The target is YDL144C, an uncharacterized protein from Saccharomyces cerevisiae. The site considered here is a surface of helices and loops that mixes charged and hydrophobic side chains.

Target sequence: MSRILVIGAGGVGVITALSLWLKKESDVSLVVRSDYDRVLKHGYTIESCDYGRLEGWRPHHIYSSVEDAASAADNQGYNYIVVTTKNIIDGPVNSRVSNIIRPVLEKNKELHGPQLTTHILLVQNGIDIEKEIWAEFPREQYRYTVLSGIQLIGSTKIGSGHISQVGQDHLSCGAFDPQDAAAIQAANDFVRMYSNEGQNFVEFDPRVRYSRWKKLLYNAAINTSTALVGLDVPRCLEFGVNKKSTEIEVFHPAMREIIAIAASEGIIIEEEFITMFTEITRKKVFKPSMCVDCEKGQLMELEVILGNPIRIAKRNGVATPTLSILYNLLVLVQAKLKERKGLLKFDEKTATLVDE

The binder is a nanobody, starting from: EVQLVESGGGLVKPGGSLRLSCAASGRPFSSYAAAWFRQAPGKEREFVSAISSGGSTTYADSVKGRFTISRDNAKNSLYLQMNSLRAEDTAVYYCAAKYSLTYHWGQYDYWGQGTLVTVSS

This is the structural model for those sequences.
């Protein structure tokens, strides 16, 4: 029976833990930060289009921190670490994925040495998200694989210990390194453990990088634009000049730039996906996740969605006029959010940023 | 491993046309995504165009509508038809390939030595 630690107790993380728990093939632990006391006492209330209504639900174990999960007296080592947190690489250093998972990797190594391979599943948006893991954990010193989870789900924390899932759970899971046989096996095993036949959709992804660049068409064009203006997708499309300017002058050019950047990296995405992603939420009155994060006053996944592709574009000589405008305006929005959180200070007497 | 050799560069007047070729040897070219890059003197290398193993094409905005990438898998060859050439198209043009079933972080694996294209009155 695999021991699984799910990190992040937002809408995605809780539903991930629930799906694994329902399958009854895994020992499921969840890190529940701010809601820990509420969930310990009362459990979760979950309203799920896939799994029904649950009251007082908990996975097998809950912890208030990753450190507590790693140091638990009965910890026998985790086979999987599933990271569902937002990846804010321009945020606080302790929020970096490598720092979040380090206590578990160190404890697994202490308990088992080379006998336990730790499977790190990144269920996060963006591209180049695996590079931090490889840079921070040399393969000579650590036994692990890095897996990609692309989850298309409409799941939101709507209150302390209260999760609403209105979009069906779709998970694609694969290995970042397609030549790593252990990673491929671990991804296929996770697909099996996550599958609840007839209740969710989960598949093995043999081409993780292609899939992430393809999803980036939506994230880099639509998540970003909606976050910038605070509108759902239908309003962005209907409010445009002649009901056309948003898709023609913003969404499509941004998506074409992503396609060119991906191609400069050897990943060819078909242009028909521009139309597909423009249409997929045209009639769905909801705000994409980046827009929701911004409205909640939370930092955005700006660097992994826009910053990383723009840096690749500069290295490879790909022009990004649309993405660069979106990025630079959202950098200001991110700075505003950081200022409100006390992570950035502006001196109004000198009209300058205060260095710390 | 695959080895790539470009040819067809030369001097051409503005508004003219030129066709570049890239001959691949070693492994069957049909298993590779392929691309053209260029580097003008004193500038960084920039993406021009790519074609997948299945024939899907992508172009940089600066060349779209003027350049056409194609491949002939039977001849293990990649081509770039360049029409309506401009002075700013002057560069060394490089052929590049990536095995379509393997990908490493952000790079084409194999590169040619380049062929010079000069667009000048």
């Amino acid at each position: 029976m695999s021991r699984i630690l799910v990190i992040g107790a937002g809408g995605v993380g809780v539903i991930t833990a629930l799906s694994l728990w329902l399958k009854k093939e895994s020992d499921v632990s969840l890190v529940v930060r701010s809601d820990y006391d509420r969930v310990l006492k009362h459990g979760y209330t979950i309203e799920s289009c896939d799994y029904g209504r649950l009251e007082g639900w908990r996975p097998h174990h809950i912890y208030s921190s990753v450190e507590d999960a790693a140091s638990a007296a009965d910890n026998q080592g985790y086979n999987y670490i599933v990271v569902t947190t937002k990846n804010i690489i321009d945020g606080p250093v302790n929020s970096r994925v490598s720092n979040i998972i380090r206590p578990v990797l160190e404890k697994n190594k202490e308990l088992h040495g080379p006998q336990l391979t730790t499977h790190i599943l990144l269920v996060q948006n963006g591209i180049d998200i695996e590079k931090e893991i490889w840079a921070e954990f040399p393969r000579e010193q650590y036994r692990y694989t890095v897996l990609s989870g692309i989850q298309l789900i409409g799941s939101t924390k709507i209150g302390s210990g209260h999760i609403s899932q209105v979009g069906q759970d779709h998970l694609s899971c694969g290995a970042f390194d397609p030549q790593d046989a252990a990673a491929i096996q671990a991804a296929n095993d996770f697909v099996r453990m996550y599958s609840n036949e007839g209740q969710n959709f989960v598949e093995f992804d043999p081409r993780v990088r292609y899939s992430r660049w393809k999803k980036l068409l939506y994230n880099a064009a639509i998540n970003t634009s909606t976050a910038l203006v605070g509108l759902d997708v239908p309003r962005c499309l209907e409010f445009g000049v002649n009901k056309k300017s948003t898709e023609i002058e913003v969404f499509h050019p941004a998506m074409r730039e992503i396609i060119a950047i991906a191609a400069s990296e050897g990943i060819i995405i078909e242009e028909e996906f521009i139309t597909m992603f423009t249409e997929i939420t045209r009639k769905k009155v909801f705000k994409p996740s980046m827009c929701v994060d911004c409205e909640k006053g939370q930092l955005m996944e700006l660097e992994v969605i826009l910053g990383n592709p723009i840096r690749i574009a500069k290295r490879n000589g790909v022009a990004t006029p649309t993405l660069s405008i979106l990025y630079n305006l959202l950098v200001l929005v991110q700075a505003k959010l950081k200022e409100r959180k006390g992570l950035l200070k502006f001196d109004e007497k000198t009209a300058t940023l205060v260095d710390e | 491993e695959v080895q790539l050799v470009e040819s067809g560069g030369g001097l051409v007047k503005p508004g003219g046309s030129l066709r570049l070729s890239c001959a691949a040897s070693g492994r069957p070219f049909s298993s590779y995504a392929a691309a053209w890059f260029r580097q003008a003197p004193g500038k960084e290398r920039e993406f021009v165009s790519a074609i997948s193993s299945g024939g899907s094409t992508t172009y940089a905005d600066s060349v779209k509508g003027r350049f056409t990438i194609s491949r002939d898998n039977a001849k293990n060859s990649l081509y770039l038809q360049m029409n309506s050439l401009r002075a700013e198209d002057t560069a060394v043009y490089y052929c590049a390939a990536k095995y379509s079933l393997t990908y490493h972080w952000g790079q084409y694996d194999y590169w040619g030595q380049g062929t010079l294209v000069t667009v000048s009155s």

Every structure and every effect on binding described here is computed rather than measured. Residues are numbered sequentially along each chain, not by an antibody scheme. Each candidate makes substitutions in the current lead, initially the starting nanobody, which cannot be placed reliably on the target.

## Candidate 1

What does Trp105Leu, a smaller hydrophobic side chain in the CDR3 loop, do?

Prediction: It is neutral. Neither version docks convincingly, so there are no contacts to compare, and the starting design stays.

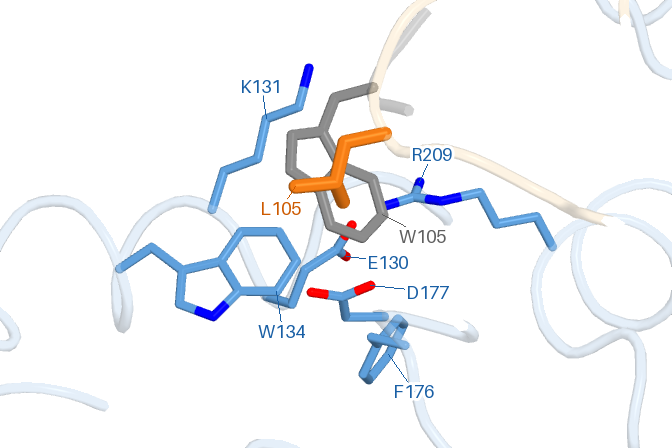
Trp105Leu, with the old side chain gray, the new one orange and target residues, including Glu130, Lys131 and Trp134, blue. Only one of the repeated predictions is pictured each time, with dashes for its possible hydrogen bonds; the description keeps to bonds found in a majority of the models.

## Candidate 2

How does Ser56Phe/Tyr108Leu fare, adding an aromatic ring to CDR2 and removing one from CDR3?

Prediction: It ranks as low as the start. The binder's position remains uncertain, and both substitutions are dropped.

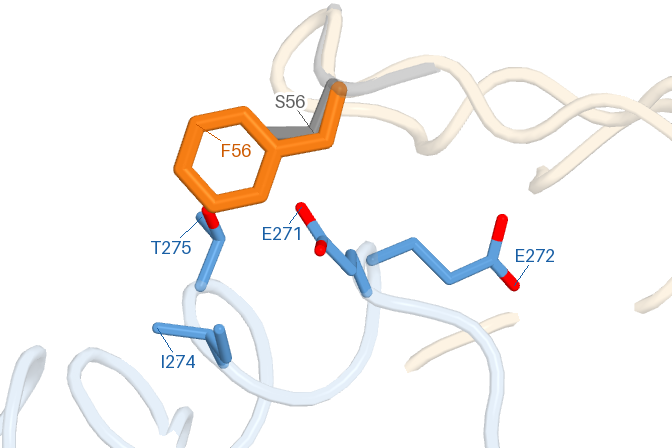
Ser56Phe near target Glu271, Glu272 and Ile274, with the old binder laid onto the new pose.

## Candidate 3

What follows from Tyr103Phe/His104Ser, which removes a hydroxyl and an imidazole ring from CDR3?

Prediction: The ranking stays equally poor. No dependable binding arrangement emerges, and the pair is set aside.

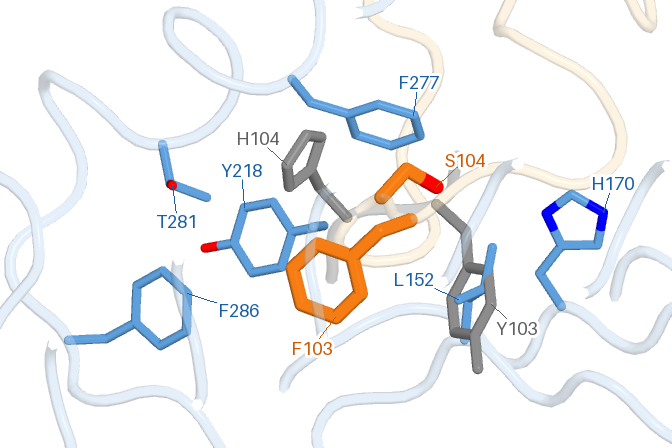
Tyr103Phe/His104Ser near target Tyr218, Phe277 and Phe286, with the old binder laid onto the new pose.

## Candidate 4

Does Lys98Arg/Leu101Gly, keeping a positive charge while making CDR3 more flexible, change anything?

Prediction: The pair is neutral and is not kept. Where the binder sits is still unresolved.

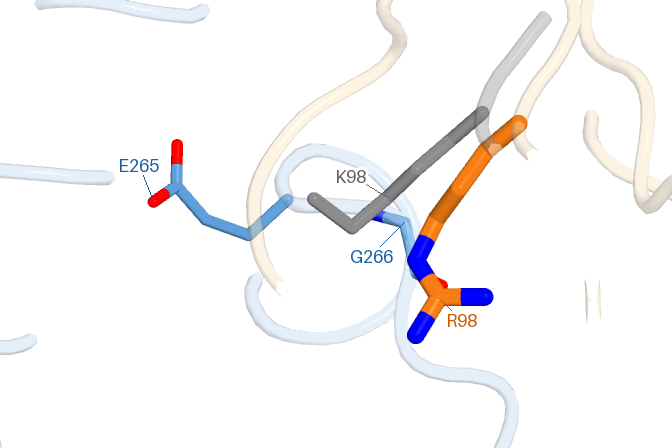
Lys98Arg with target Glu265 and Gly266.

## Candidate 5

What about Trp105Tyr, which keeps this CDR3 position aromatic?

Prediction: It ranks no higher. Like leucine, tyrosine yields no trustworthy placement, and the starting design remains the current lead.

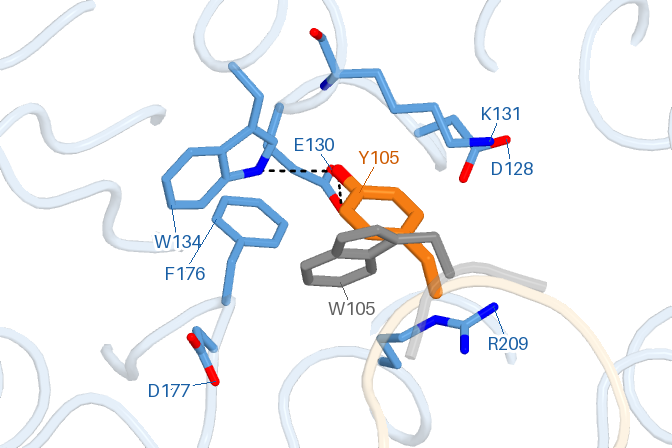
Trp105Tyr with target Asp128, Glu130, Lys131 and Trp134.

## Candidate 6

What happens when Ser56Arg/Thr58Val replaces small polar CDR2 residues with a cation and a hydrophobe?

Prediction: The modelled interface improves, and this becomes the current lead. The binder now has a defined position. Its Arg56 lies against target Glu270 and forms a salt bridge with Glu272, while its Val58 nestles among target Ile259, Ala260, Ala263 and Ile268.

Valine has a methyl where threonine has a hydroxyl, which plausibly suits this nonpolar patch, and arginine complements the acids. Either substitution, or both, could be responsible.

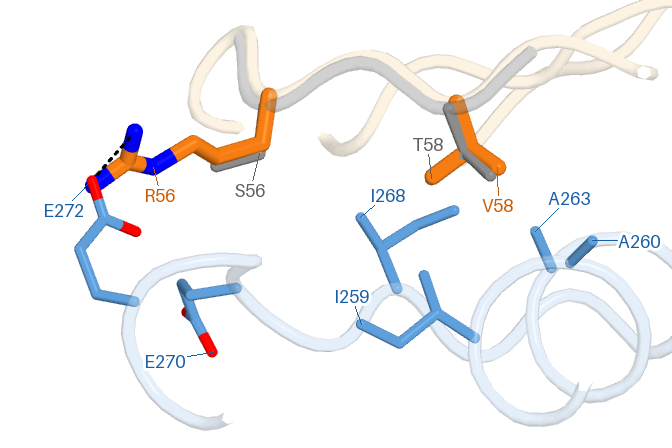
Ser56Arg/Thr58Val with target Ile259, Ala263, Ile268, Glu270 and Glu272.

## Candidate 7

Where does Pro28Thr/Val58Thr/His104Arg rank, with a substitution in each CDR?

Prediction: It ranks lower and is discarded. The binder loses its defined position. Its Pro28 and His104 have no consistent target contacts in the current lead, so returning a hydroxyl to the hydrophobic patch around Val58 is the likeliest cause, though it is not isolated.

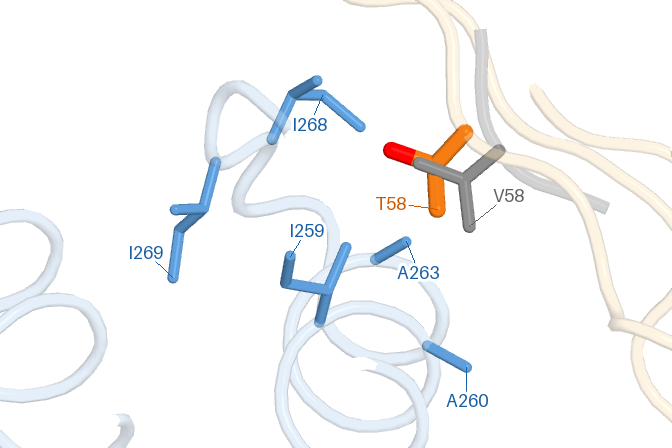
Val58Thr with target Ile259, Ala260, Ala263 and Ile268.

## Candidate 8

What does Arg56Ser/Val58Thr/Leu101Pro do by restoring the original CDR2 and putting proline in CDR3?

Prediction: The modelled interface deteriorates, and the current lead stands. Docking is again unreliable, probably because the binder gives up both its salt bridge to target Glu272 and its valine packing. Binder Leu101 only grazes target Pro178, although proline there could also distort the loop.

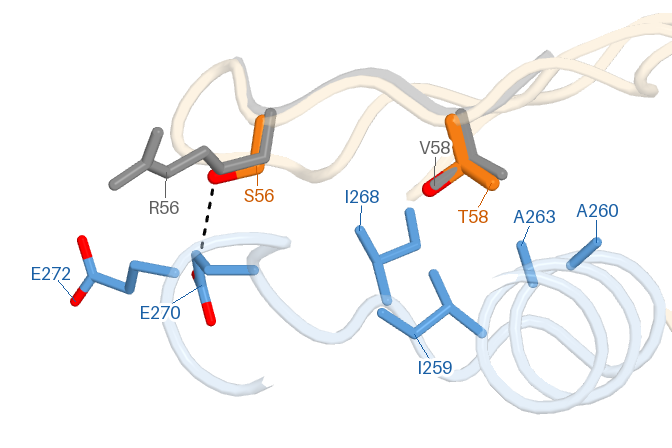
Arg56Ser/Val58Thr with target Ile259, Ile268, Glu270 and Glu272.

## Candidate 9

How does Ala33Val/Trp105Phe/Tyr108Trp compare, enlarging a CDR1 side chain and exchanging aromatics in CDR3?

Prediction: It ranks far higher and becomes the current lead. Binder Ala33 merely brushes target Gly266, whereas Val33 rests against Gly266 and Ile268. Trp105 has no lasting contact, but the smaller Phe105 settles against target Asp128, Glu130, Lys131 and Trp134.

Trp108 covers target Ser264, Glu265 and Gly266 as tyrosine does, but hydrogen-bonds to the backbone of Ser264 instead of Ala263 and Gly266. Elsewhere, binder Tyr103 gains packing against target Glu130 and a hydrogen bond to Trp134, while binder Lys98 leaves Gly266. Closer shape matching is a reasonable explanation, with the credit belonging to the set.

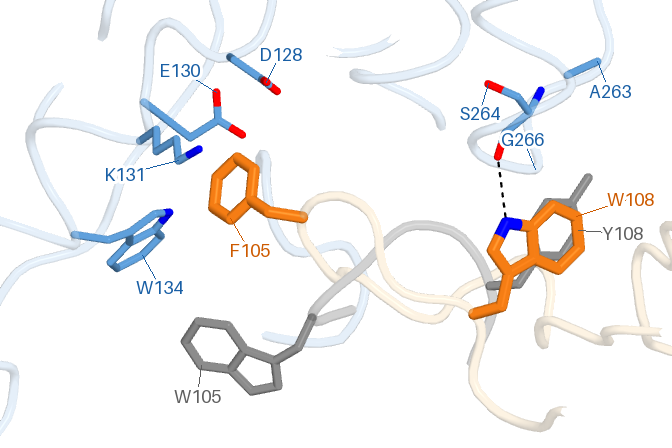
Trp105Phe/Tyr108Trp with target Glu130, Lys131, Trp134, Ser264 and Gly266.

## Candidate 10

What comes of changing consecutive CDR3 residues with His104Lys/Phe105Tyr/Gly106His?

Prediction: The set is roughly neutral and is not carried forward. Binder position 104 skims target Arg209 either way. Tyr105 adds hydrogen bonds to the backbone of target Asp128 and Lys131 but loses the packing against Trp134.

Gly106 offers a backbone hydrogen bond to target Glu265, whereas His106 hydrogen-bonds to Asp128, Glu265 and Arg315 and packs against Glu265, Ile312 and Arg315. Gains and losses may cancel: extra contacts need not raise the ranking.

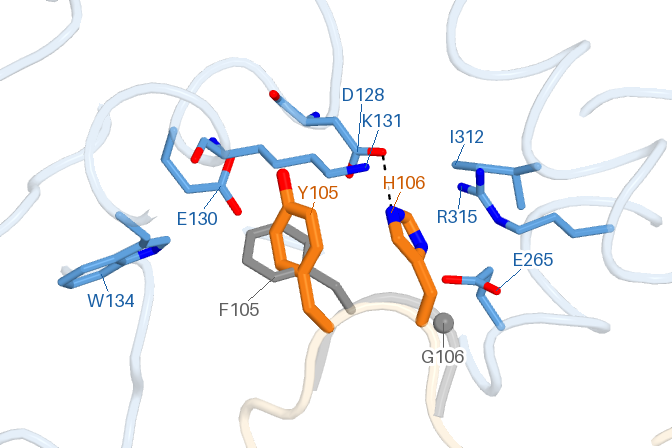
Phe105Tyr/Gly106His with target Asp128, Trp134, Glu265 and Arg315.

## Candidate 11

What if Gly106Glu puts an acid at that CDR3 position?

Prediction: It is deleterious and is dropped. The backbone hydrogen bond to target Glu265 disappears, and Glu106 finds no stable partner. Binder Tyr103 also loses contacts with target Glu130 and Trp134. New contacts, including a hydrogen bond from binder Gln107 to Glu265, apparently do not compensate. Repulsion from the target's nearby acids may displace the loop.

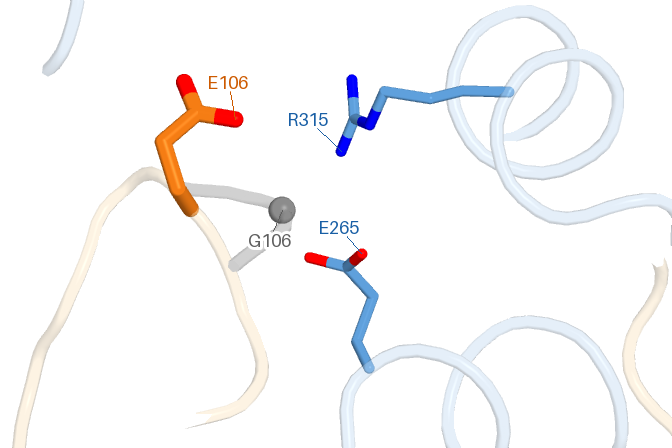
Gly106Glu with target Glu265 and Arg315.

## Candidate 12

How does Ser100Pro/Leu101Lys/Gly106His fare, bringing rigidity, charge and an imidazole to CDR3?

Prediction: The modelled interface improves, making this the current lead. Pro100, like serine, has no persistent target contact. Lys101 leans on target Gln179, which leucine hardly reaches. His106 replaces glycine's backbone bond with the same network as in candidate 10. Binder Tyr103 picks up target Pro178, while binder Arg56 loses its bridge to Glu272.

Histidine can both donate and accept hydrogen bonds, which may suit these mixed charges. Since candidate 10 is neutral, however, the gain may also depend on keeping Phe105, stiffening the loop or adding Lys101.

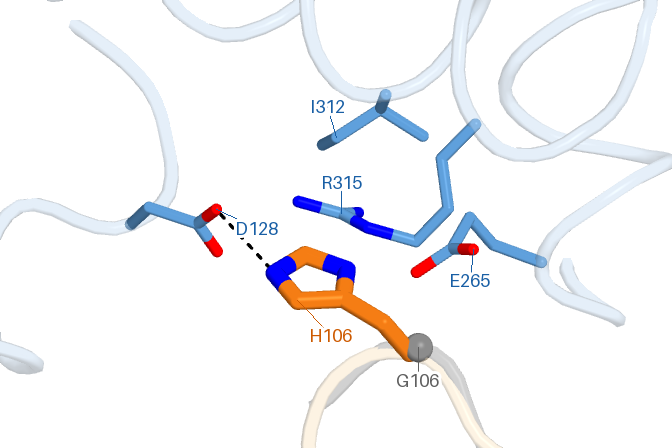
Gly106His with target Asp128, Glu265, Ile312 and Arg315.

## Candidate 13

What is the effect of Tyr103Asn, trading a CDR3 ring for a short amide?

Prediction: It ranks lower, so tyrosine stays. Tyr103 hydrogen-bonds to target Glu130 and Trp134 and packs against them and Phe176, Asp177, Pro178 and Arg209. Asn103 reaches only the stretch from Asp177 to Gln179. Its new hydrogen bonds there seem unable to replace a ring that spans the pocket.

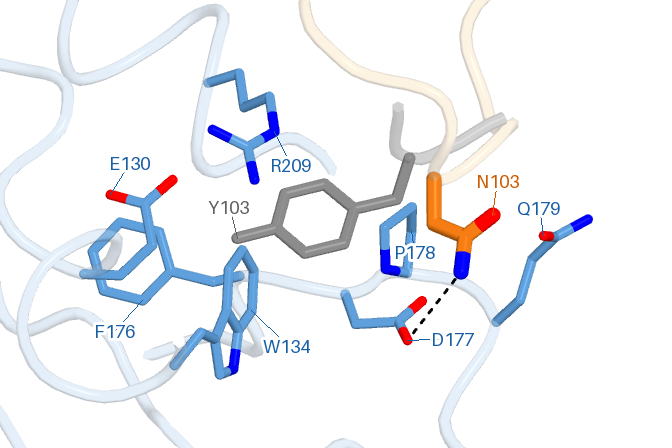
Tyr103Asn with target Glu130, Trp134, Phe176, Asp177 and Gln179.

## Candidate 14

Does Arg27Phe, exchanging a CDR1 charge for a ring, matter?

Prediction: It is about neutral and is not retained. Neither side chain engages the target steadily. Contacts shift elsewhere, with binder Arg56 switching its salt bridge from target Glu270 to Glu272, to little apparent effect.

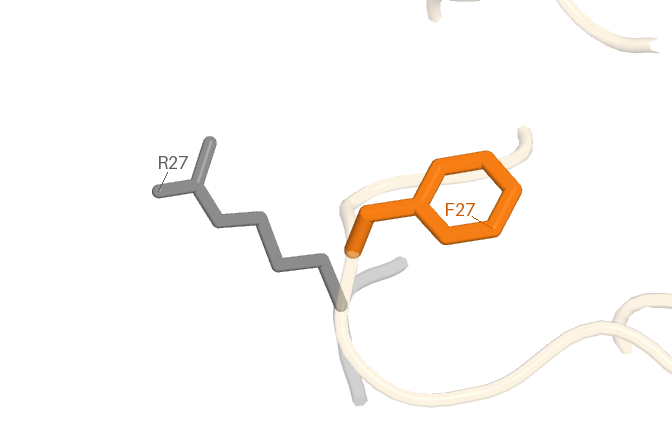
Arg27Phe, with no target residue close enough to draw.

## Candidate 15

Where does Tyr99Asn/His104Lys rank, replacing CDR3 rings with an amide and an amine?

Prediction: It ranks slightly higher and becomes the current lead. Binder position 99 makes no regular target contact before or after, and position 104 still only brushes target Arg209. The contacts do not explain this small gain.

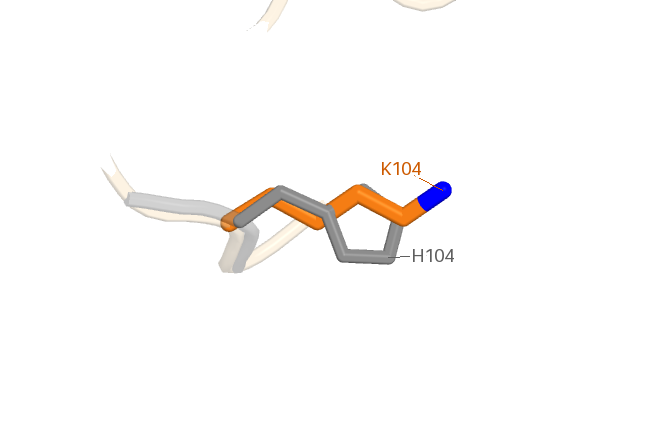
His104Lys, with no target residue close enough to draw.

## Candidate 16

What does Ser52Met do by placing a long hydrophobic side chain in CDR2?

Prediction: The modelled interface deteriorates, and serine is kept. Both residues touch target Ile268. With methionine, binder Arg56 also meets Ile268, and framework Phe37 loses contact with target Ser264, suggesting that the added bulk shifts the binder.

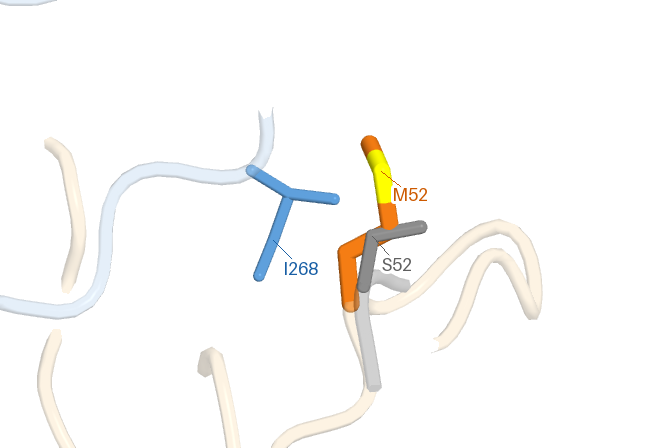
Ser52Met with target Ile268.

## Candidate 17

What about Ser52Ile, a branched hydrophobe in the same place?

Prediction: It too is deleterious and is dropped. Isoleucine contacts target Ile268 just as serine does, so the contacts offer no clear cause. Together with the methionine result, this suggests that room is limited.

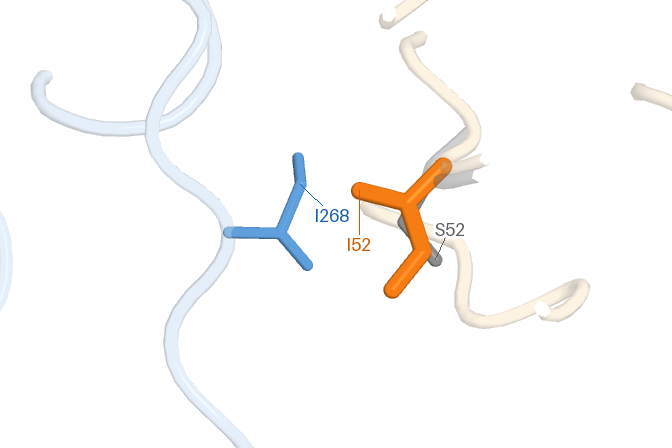
Ser52Ile with target Ile268.

## The resulting design

Candidate 15 is the best overall, ranking far higher than the start, with a confidently predicted interface.

Its sequence: EVQLVESGGGLVKPGGSLRLSCAASGRPFSSYVAAWFRQAPGKEREFVSAISSGGRTVYADSVKGRFTISRDNAKNSLYLQMNSLRAEDTAVYYCAAKNPKTYKFHQWDYWGQGTLVTVSS

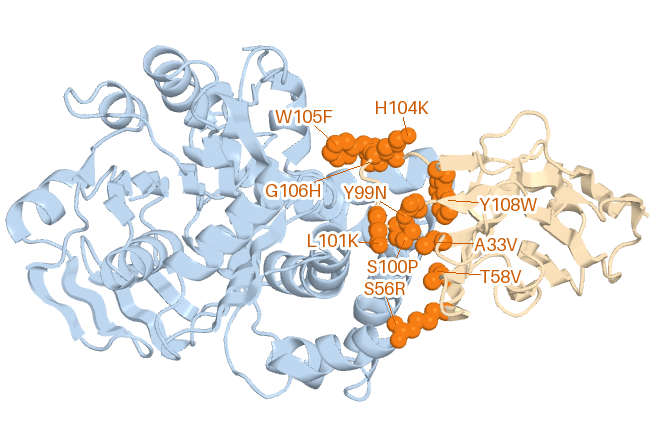
The whole final complex, with the target pale blue, the binder pale orange and side chains that differ from the start as orange spheres.

## What this target wants

The predictions favor compact hydrophobes around target Ile268, namely binder Val33 and Val58, with a small serine at 52 and a cation at 56 facing target Glu270 or Glu272. The framework contributes too: Phe37 and Phe47 meet target Ser264, and the Phe47 backbone hydrogen-bonds to that of target Asn316.

In CDR3, they favor rings with distinct roles. Tyr103 combines packing with hydrogen bonds to target Glu130 and Trp134, Phe105 lies against Trp134, His106 links target Asp128, Glu265 and Arg315, and Trp108 covers target Ser264 through Gly266. Tyr103 and Ser52 are supported by single substitutions, while the introduced residues are supported only in combination.

The predictions disfavor bulky hydrophobes at binder position 52, a short amide at 103, an acid at 106 and, less certainly, a hydroxyl at 58.